Minibinder mutations against a Ryr domain-containing protein

A lone tyrosine stands among the mostly small or aliphatic side chains of the helical site on this target, a ryanodine receptor Ryr domain-containing protein. All structures and outcomes described here come from model predictions, and none has been measured.

Target sequence: MDDSKVEACARAAHEANRAYCIALGDHSQAPWDIAPEWQRHSVREGVRGALAGNSPEQSHDGWCRLKVAEGWAWGAVKDPEAKTHPCLVPYDALPPEHKAKDRLFLTVVRSVAAALGLPIQYAGGGHSVGVAPKASSISTSGFPAVKPTGDGG

Starting binder, 69 residues: MKKEDIEILFALAINDKDKLFLVNYKGNIFLFKLSDGKIYLIMEASKGAEADRDEAKELAKELYKYFFD

Computed backbone of the complex, before any changes:
């Protein structure tokens, strides 16, 4: 397995999940480059699972097993010092927003991997839903210069 | 669809042809892929509820204008 491509997938998936969490009011995730090594290890293992064809449930179950092996247990509040996490429950007991986070992780990993030529095993479903835009305008533009004015409602 | 309701949460250029965008529109979260000049909705990442497909199509059109027009 190409470790640099796995690293690229891990970074992308971590940052996408971090942005998703922030949109839901959870600012607790550190940027990839200063995230603790136990977290970066966990993300890389999640990437390997995604490339091996894991469903969102399988990905969650694998994460739980890794956490339990590292001494984590269920707790109502996420606490790295106490090693408690509220998501250490069966997949079906997860709130919908956390199930969506698992799907987001897998989709980002597979999108990056496909673009970089990293092999992916698919366990019975595609990872894209096509909405066909106009193909009239092609540009390698960067991100839009939209002002994030903070005048949201 | 109002442009001020569209928030880009995350954007990544994977390579010259492939980009990912995580977008919030009124609390519904969408993942789009820009690939070789085409934009695809590849996931609804909102609170587990399936997003309105017509809403996703309109959002893709607005994002396309925004990035390419």
């Amino acid at each position: 397995m190409d470790d640099s491509k796995v690293e690229a997938c891990a970074r992308a998936a971590h940052e996408a999940n971090r942005a998703y969490c922030i949109a839901l009011g959870d600012h607790s995730q550190a940027p990839w480059d200063i995230a603790p090594e136990w977290q970066r290890h966990s993300v890389r293992e999640g990437v390997r699972g995604a490339l091996a064809g894991n469903s969102p449930e399988q990905s969650h179950d694998g994460w739980c097993r890794l956490k339990v092996a590292e001494g984590w247990a269920w707790g109502a509040v996420k606490d790295p010092e106490a090693k408690t996490h509220p998501c250490l429950v069966p997949y079906d007991a997860l709130p919908p927003e956390h199930k969506a986070k698992d799907r987001l992780f897998l989709t980002v990993v597979r999108s990056v991997a496909a673009a970089l030529g990293l092999p992916i095993q698919y366990a019975g479903g595609g990872h894209s839903v096509g909405v066909a835009p106009k193909a009239s305008s092609i540009s390698t533009s960067g991100f839009p210069a939209v002002k994030p004015t903070g005048d949201g409602g | 669809m109002k442009k001020e309701d569209i928030e880009i949460l995350f954007a990544l250029a994977i390579n010259d042809k492939d980009k990912l965008f995580l977008v919030n529109y009124k609390g519904n979260i969408f993942l789009f892929k820009l690939s070789d000049g085409k934009i695809y909705l590849i996931m609804e990442a909102s609170k587990g509820a399936e997003a309105d497909r017509d809403e996703a199509k309109e959002l893709a059109k607005e994002l396309y204008k925004y990035f390419f027009d």

The binder lays a four-stranded sheet across the target's Tyr20 and the helical surface around Leu104, Thr107 and Ala115. Each candidate mutates the current lead, initially the starting binder, and is compared with it.

Leu31Arg with Phe68Trp is predicted to be severely damaging. The binder's Leu31, in strand 3, rests on the target's Leu104, Thr107 and Val108, while its loop residue Phe68 meets the target's Ile138. The candidate cannot be placed reliably. Burying a charge in that largely nonpolar patch is a plausible cause, though the tryptophan may contribute.

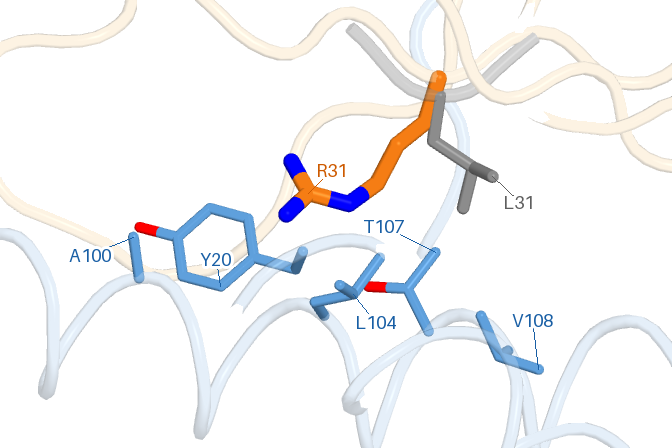
Leu31Arg overlaid on the earlier pose near the target's Leu104, Thr107 and Val108, with the old side chain gray, the new one orange and target residues blue. Only one of the repeated predictions is pictured each time, with dashes for its possible hydrogen bonds; only those that persist from model to model count as bonds in the text.

Pairing Ile14Gly with Ile29Val is also predicted to do severe damage. The binder's Ile14, in strand 1, covers the target's Val112, Ala115 and Leu116, and its Ile29, in strand 3, leans on the target's Tyr20. No dependable binding mode remains. Both mutations remove hydrophobic surface, and glycine can also loosen a strand, so either could be responsible.

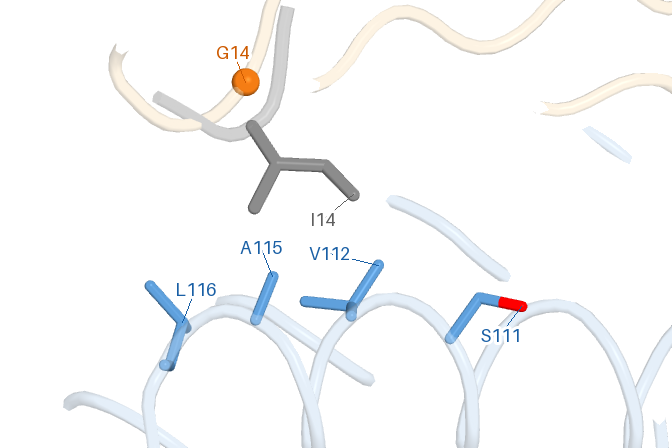
Ile14Gly overlaid on the earlier pose beside the target's Val112, Ala115 and Leu116.

Tyr40Gln and Phe68Asn together are predicted to be tolerated, with no gain to displace the current lead. The binder's Tyr40, in strand 4, only grazes the target's Val129 to Val131. The pose moves, and neither polar replacement keeps a lasting contact. Phe68's hold on the target's Ile138 seems dispensable, which points suspicion toward Leu31Arg in the earlier pair.

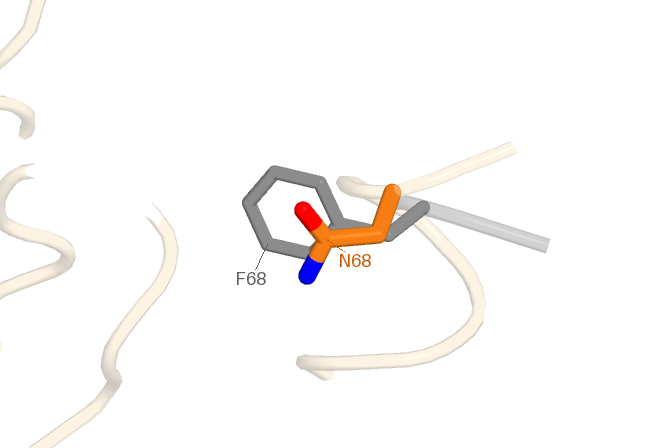
Phe68Asn, with the old binder overlaid on the new pose and no target residue near enough to draw.

For Leu22Trp, the prediction is severe damage. The binder's Leu22, in strand 2, fits against the target's Tyr20 and Leu104, and with tryptophan there the complex has no convincing arrangement. Both side chains are hydrophobic, so the likely problem is an indole too large for the space.

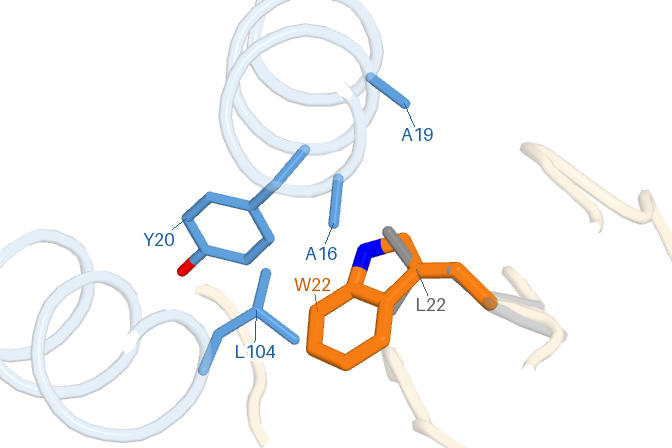
Leu22Trp overlaid on the earlier pose among the target's Ala16, Ala19, Tyr20 and Leu104.

Asn15Met is predicted to be damaging. The binder's Asn15, in strand 1, hydrogen-bonds to the backbone of the target's Ala115. Methionine lies against the target's Leu116 instead, the pose shifts, and the binder's Leu31 loses the target's Val108. A flexible nonpolar contact is apparently a poor exchange for a directional bond that may help position the sheet.

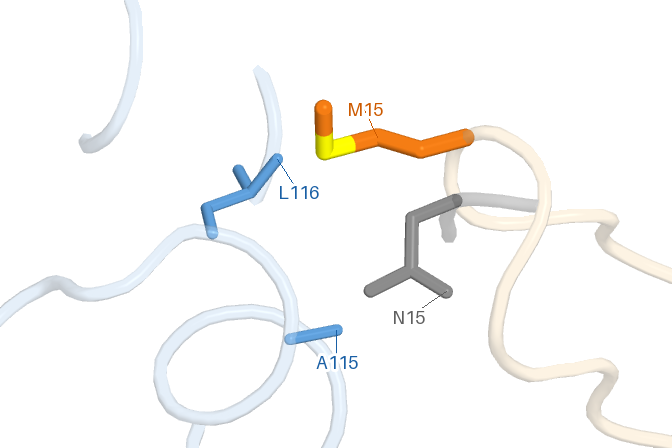
Asn15Met beside the target's Ala115 and Leu116, with the old binder overlaid on the new pose.

The combination of Leu9Phe and Leu20Ser is predicted to be highly damaging. The binder's Leu9, in strand 1, touches the target's Ala23, and its Leu20, in strand 2, sits on the target's Ser111. The candidate finds no credible pose. Crowding by the ring and lost packing at the serine are both possible, and this pair cannot distinguish them.

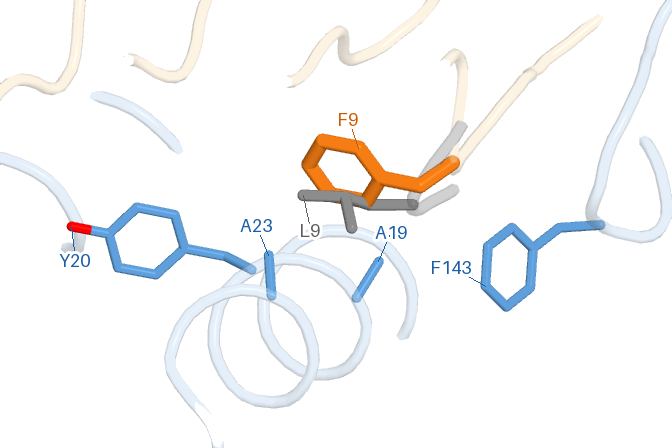
Leu9Phe near the target's Ala19, Tyr20, Ala23 and Phe143.

Leu20Phe with Met43Lys brings a prediction of severe damage. The binder's Met43, in strand 4, lies across the target's Arg103, Leu104 and Thr107, and the candidate's placement becomes too uncertain to read. Lysine would put a positive charge beside that arginine, while phenylalanine may crowd the target's Ser111, where the leucine sits.

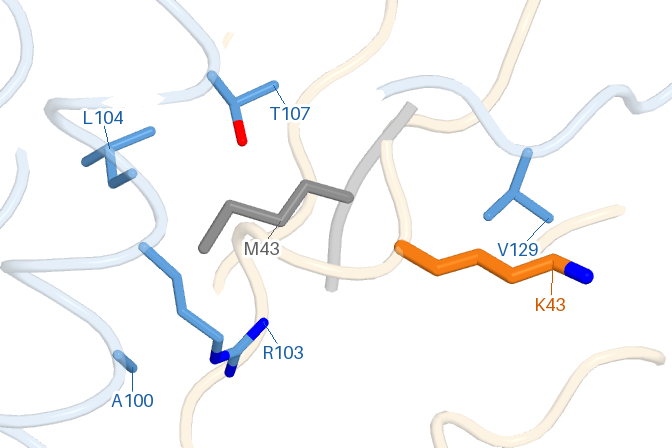
Met43Lys overlaid on the earlier pose near the target's Arg103, Leu104 and Thr107.

Ile14Trp plus Ile39Val is predicted to be very damaging. In a shifted pose, the tryptophan meets the target's Ser111 and Ala115 but misses Val112 and Leu116. Valine, in strand 4, gives up the isoleucine's contact with the target's Pro133. The binder's Leu20 gains the target's Val108, but its Leu12 leaves the target's Ala12, and its Asn15 and Asp18 both leave Ala115. The bulky ring may pry this edge away, although its effect is not isolated.

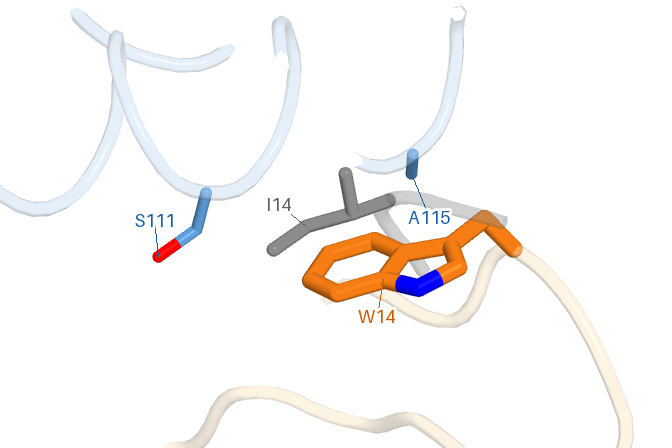
Ile14Trp beside the target's Ser111 and Ala115, with the old binder overlaid on the new pose.

Ala51Ile is predicted to be advantageous, and this candidate becomes the current lead. The alanine, in a binder loop, has no persistent target contact, whereas isoleucine just brushes the target's Ile138 as the pose adjusts. A larger nonpolar side chain suits that neighbor, but so faint a contact does not fully explain the gain.

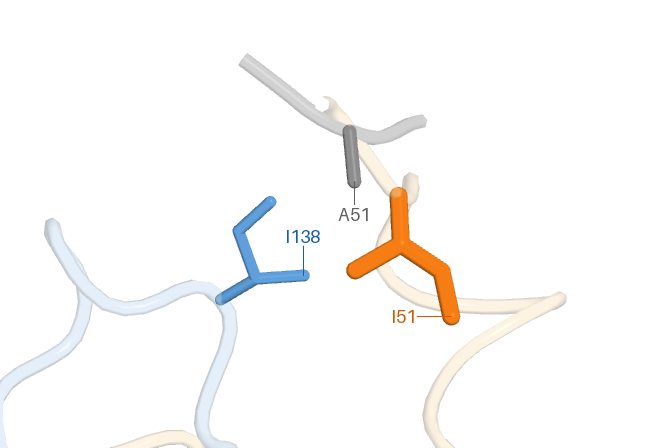
Ala51Ile near the target's Ile138, with the old binder overlaid on the new pose.

Lys33His is predicted to be tolerated and is not carried forward. The binder's Lys33, in strand 3, makes no regular contact, and histidine only skims the target's Ser111 after a change in pose. Neither side chain appears to add much at this margin.

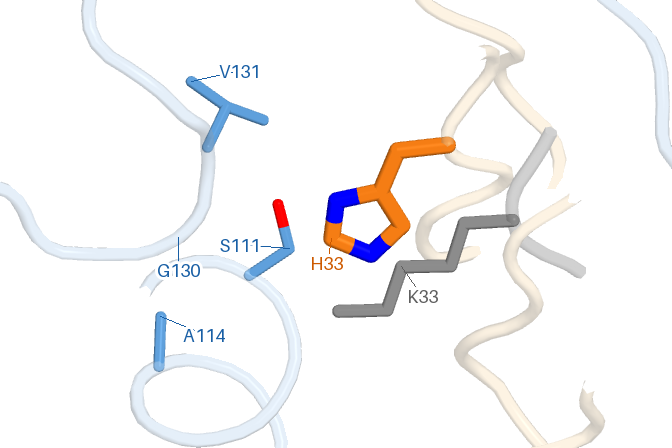
Lys33His near the target's Ser111, Ala114, Gly130 and Val131.

Together, Phe10Gly and Leu20His are predicted to be severely damaging. The binder's Phe10, in strand 1, covers the target's Ala12, Glu15 and Ala16. Glycine removes that cover, histidine brings a polar ring toward the target's Ser111, and no trustworthy pose results. Serine, phenylalanine and histidine at binder position 20 have each fared badly, but always alongside another mutation.

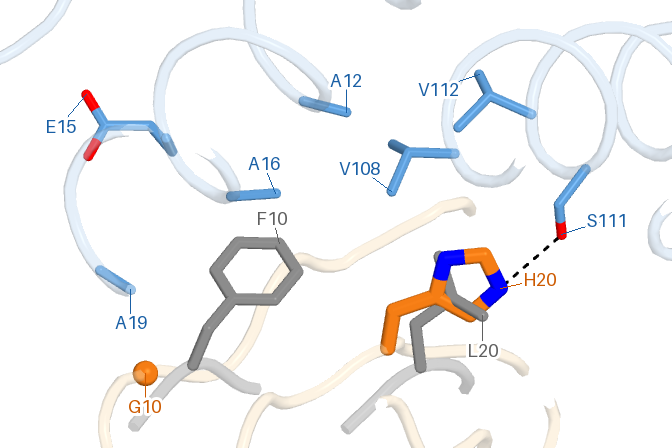
Phe10Gly and Leu20His with the target's Ala12, Glu15, Ala16, Val108 and Ser111.

On its own, Leu31His is predicted to be damaging. Histidine hydrogen-bonds to the target's Thr107 and still touches Val108, but no longer reaches Leu104. As the pose moves, the binder's Ala45 gains a backbone hydrogen bond to the target's Tyr20, and its Leu20 loses Ser111. The new bonds do not compensate. Read with the arginine candidate, this suggests that the patch prefers a nonpolar side chain.

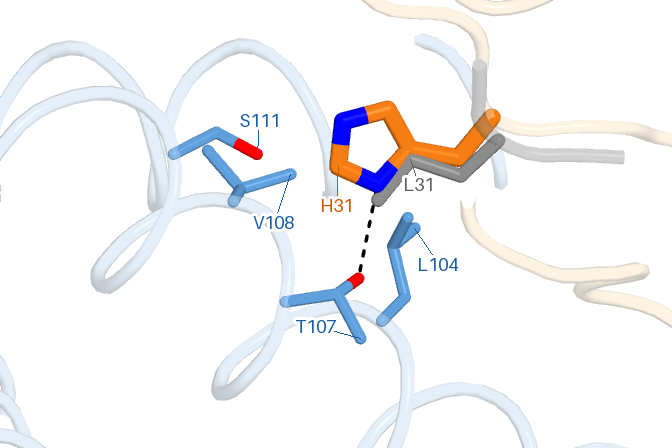
Leu31His against the target's Leu104, Thr107, Val108 and Ser111.

The charge reversal Arg53Asp is predicted to be tolerated, leaving the current lead in place. The binder's Arg53, in its helix, has only a glancing contact with the target's Ile138, and aspartate has no steady one. In the altered pose, the binder's Ala45 bonds through its backbone to the target's Tyr20, while its Leu31 loses Leu104. Charge seems to matter little at position 53.

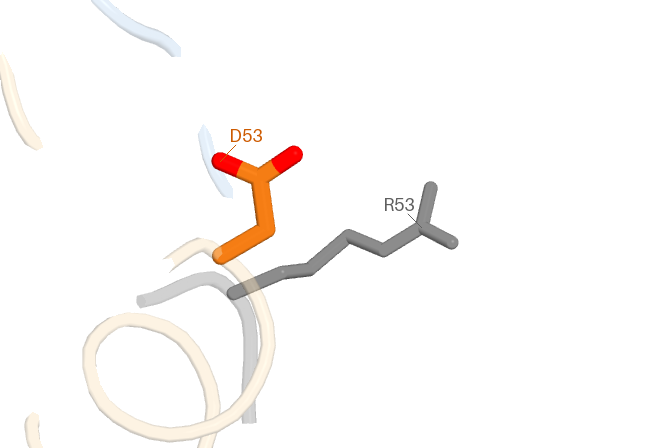
Arg53Asp, with the old binder overlaid on the new pose and no target residue within drawing range.

Met43Glu with Glu62Ile is predicted to be damaging. The pose shifts, and glutamate forms a salt bridge with the target's Arg103 in place of methionine's packing on Arg103, Leu104 and Thr107. Position 62, in the binder's helix, has no stable target contact either way, though it could affect the fold. With both lysine and glutamate at position 43 appearing in weaker candidates, nonpolar coverage probably matters more there than charge pairing.

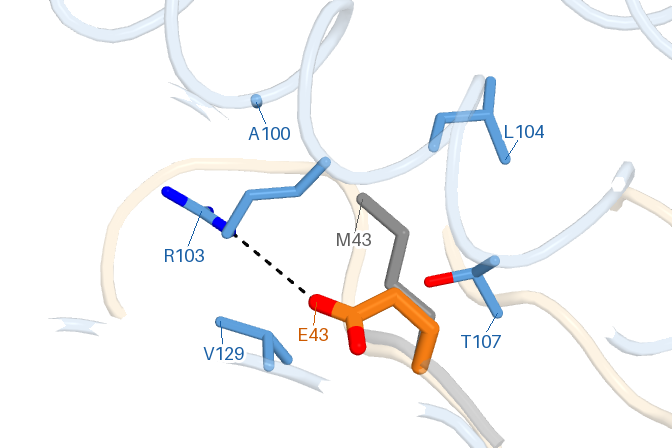
Met43Glu near the target's Arg103, Leu104 and Thr107.

Ile42Ala with Glu44Val, both in strand 4, is predicted to be advantageous, and the pair joins Ala51Ile in the current lead. Alanine retains only a trace of isoleucine's packing on the target's Thr107. Valine makes a backbone hydrogen bond to the target's Arg103, which the glutamate was only grazing. The binder resettles, bringing its Leu20 onto the target's Val108 and its Phe30 and Phe32 onto the target's Phe143. Less bulk at 42 and a strand-favoring residue at 44 may allow a better fit, but neither mutation can be credited alone.

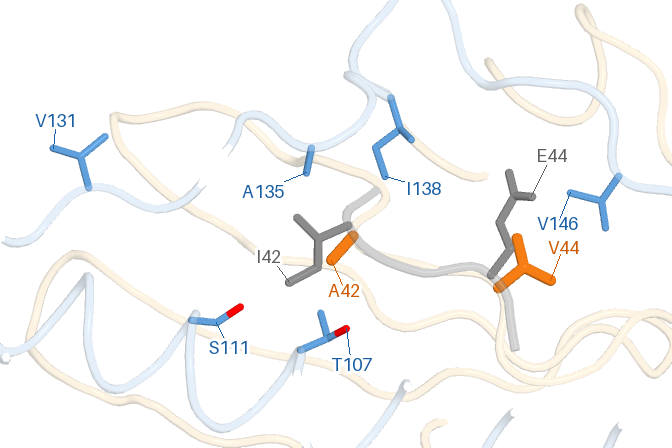
Ile42Ala and Glu44Val, with the target's Thr107, Ser111, Val131 and Ile138.

Damage is the predicted result of Ser46Leu. The binder's Ser46, in strand 4, lightly touches the target's Tyr20, whereas leucine reaches the target's Pro96. The shifted binder gains a backbone hydrogen bond from its Ala45 to the target's Arg103, but its Phe30, Phe32 and Leu41 all lose the target's Phe143. The new contact seems to come at the expense of a more valuable hydrophobic cluster.

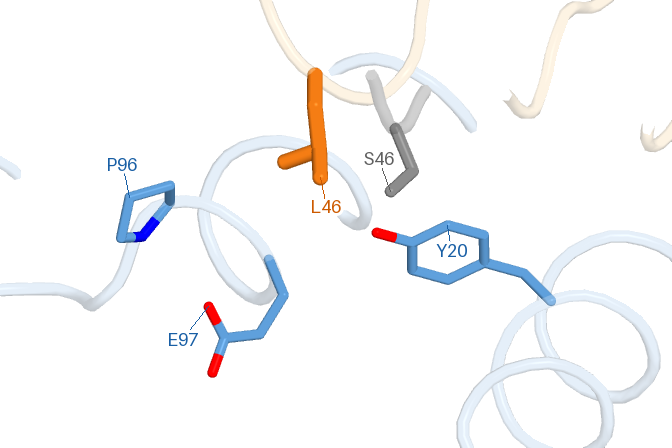
Ser46Leu near the target's Tyr20, Pro96 and Glu97.

Phe10Trp is predicted to be tolerated, without improving on the current lead. Tryptophan keeps the target's Ala12, Glu15 and Ala16 and extends to Ala19, while the pose changes and the binder's Phe30 slips off Phe143. This alanine-rich surface appears to have room for either aromatic side chain.

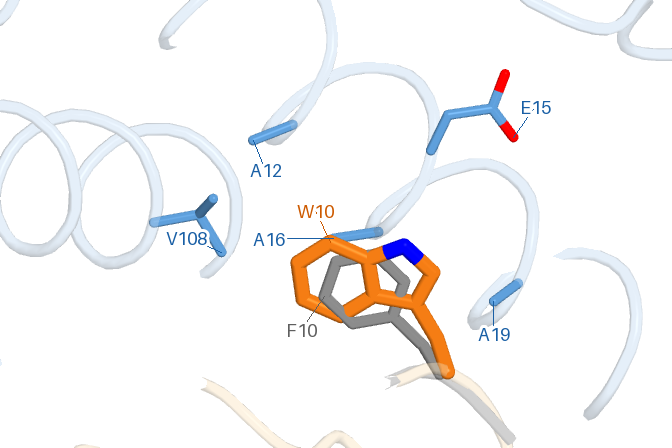
Phe10Trp over the target's Ala12, Glu15, Ala16 and Ala19.

The prediction for Ala45Val is that it is tolerated, and the alanine stays. In strand 4, valine still lies against the target's Tyr20 but lacks alanine's backbone hydrogen bond to it. With the pose shifted, the binder's Leu22 loses the target's Leu104, its Phe30 loses Phe143, and its Val44 loses the bond to Arg103. The contacts do not explain why these losses cost so little.

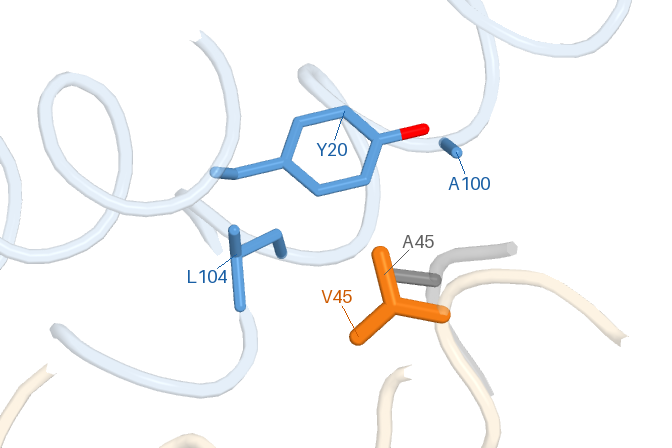
Ala45Val beside the target's Tyr20, Ala100 and Leu104.

The best design overall carries Ile42Ala, Glu44Val and Ala51Ile. It is predicted to be far better than the starting binder, and its interface is modelled with confidence.

Final sequence: MKKEDIEILFALAINDKDKLFLVNYKGNIFLFKLSDGKIYLAMVASKGAEIDRDEAKELAKELYKYFFD

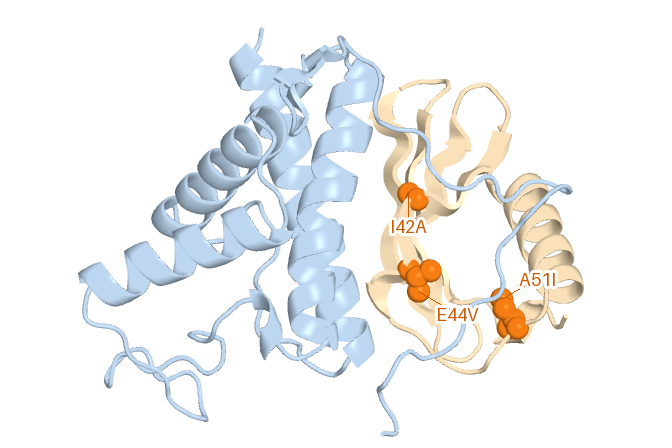
The whole final complex, with the target pale blue, the binder pale orange and side chains that differ from the start as orange spheres.

The predictions favor a closely fitted, nonpolar sheet against this target. At its center, they favor leucine at binder position 22, against the target's Ala19, Tyr20 and Leu104, and leucine at 31, against Leu104, Thr107 and Val108. Paired mutations suggest, less firmly, keeping the binder's Ile14, Leu20 and Met43 as medium-sized hydrophobic residues. At the edges, the predictions favor asparagine at 15 for the backbone of the target's Ala115, and accept either phenylalanine or tryptophan at 10.

They also favor a hydrophobic cradle for the target's loop residue Phe143, formed in the best design by the binder's Phe30, Phe32, Leu41, Ile51, Ala56 and Leu59, with Ala42 and Val44 kept as a pair. Binder positions 33, 40, 53 and 68 look permissive for the substitutions tried. The predictions argue against tryptophan at 22, leucine at 46, and polar or charged residues at 31 and probably 43, even when these offer a new hydrogen bond or salt bridge.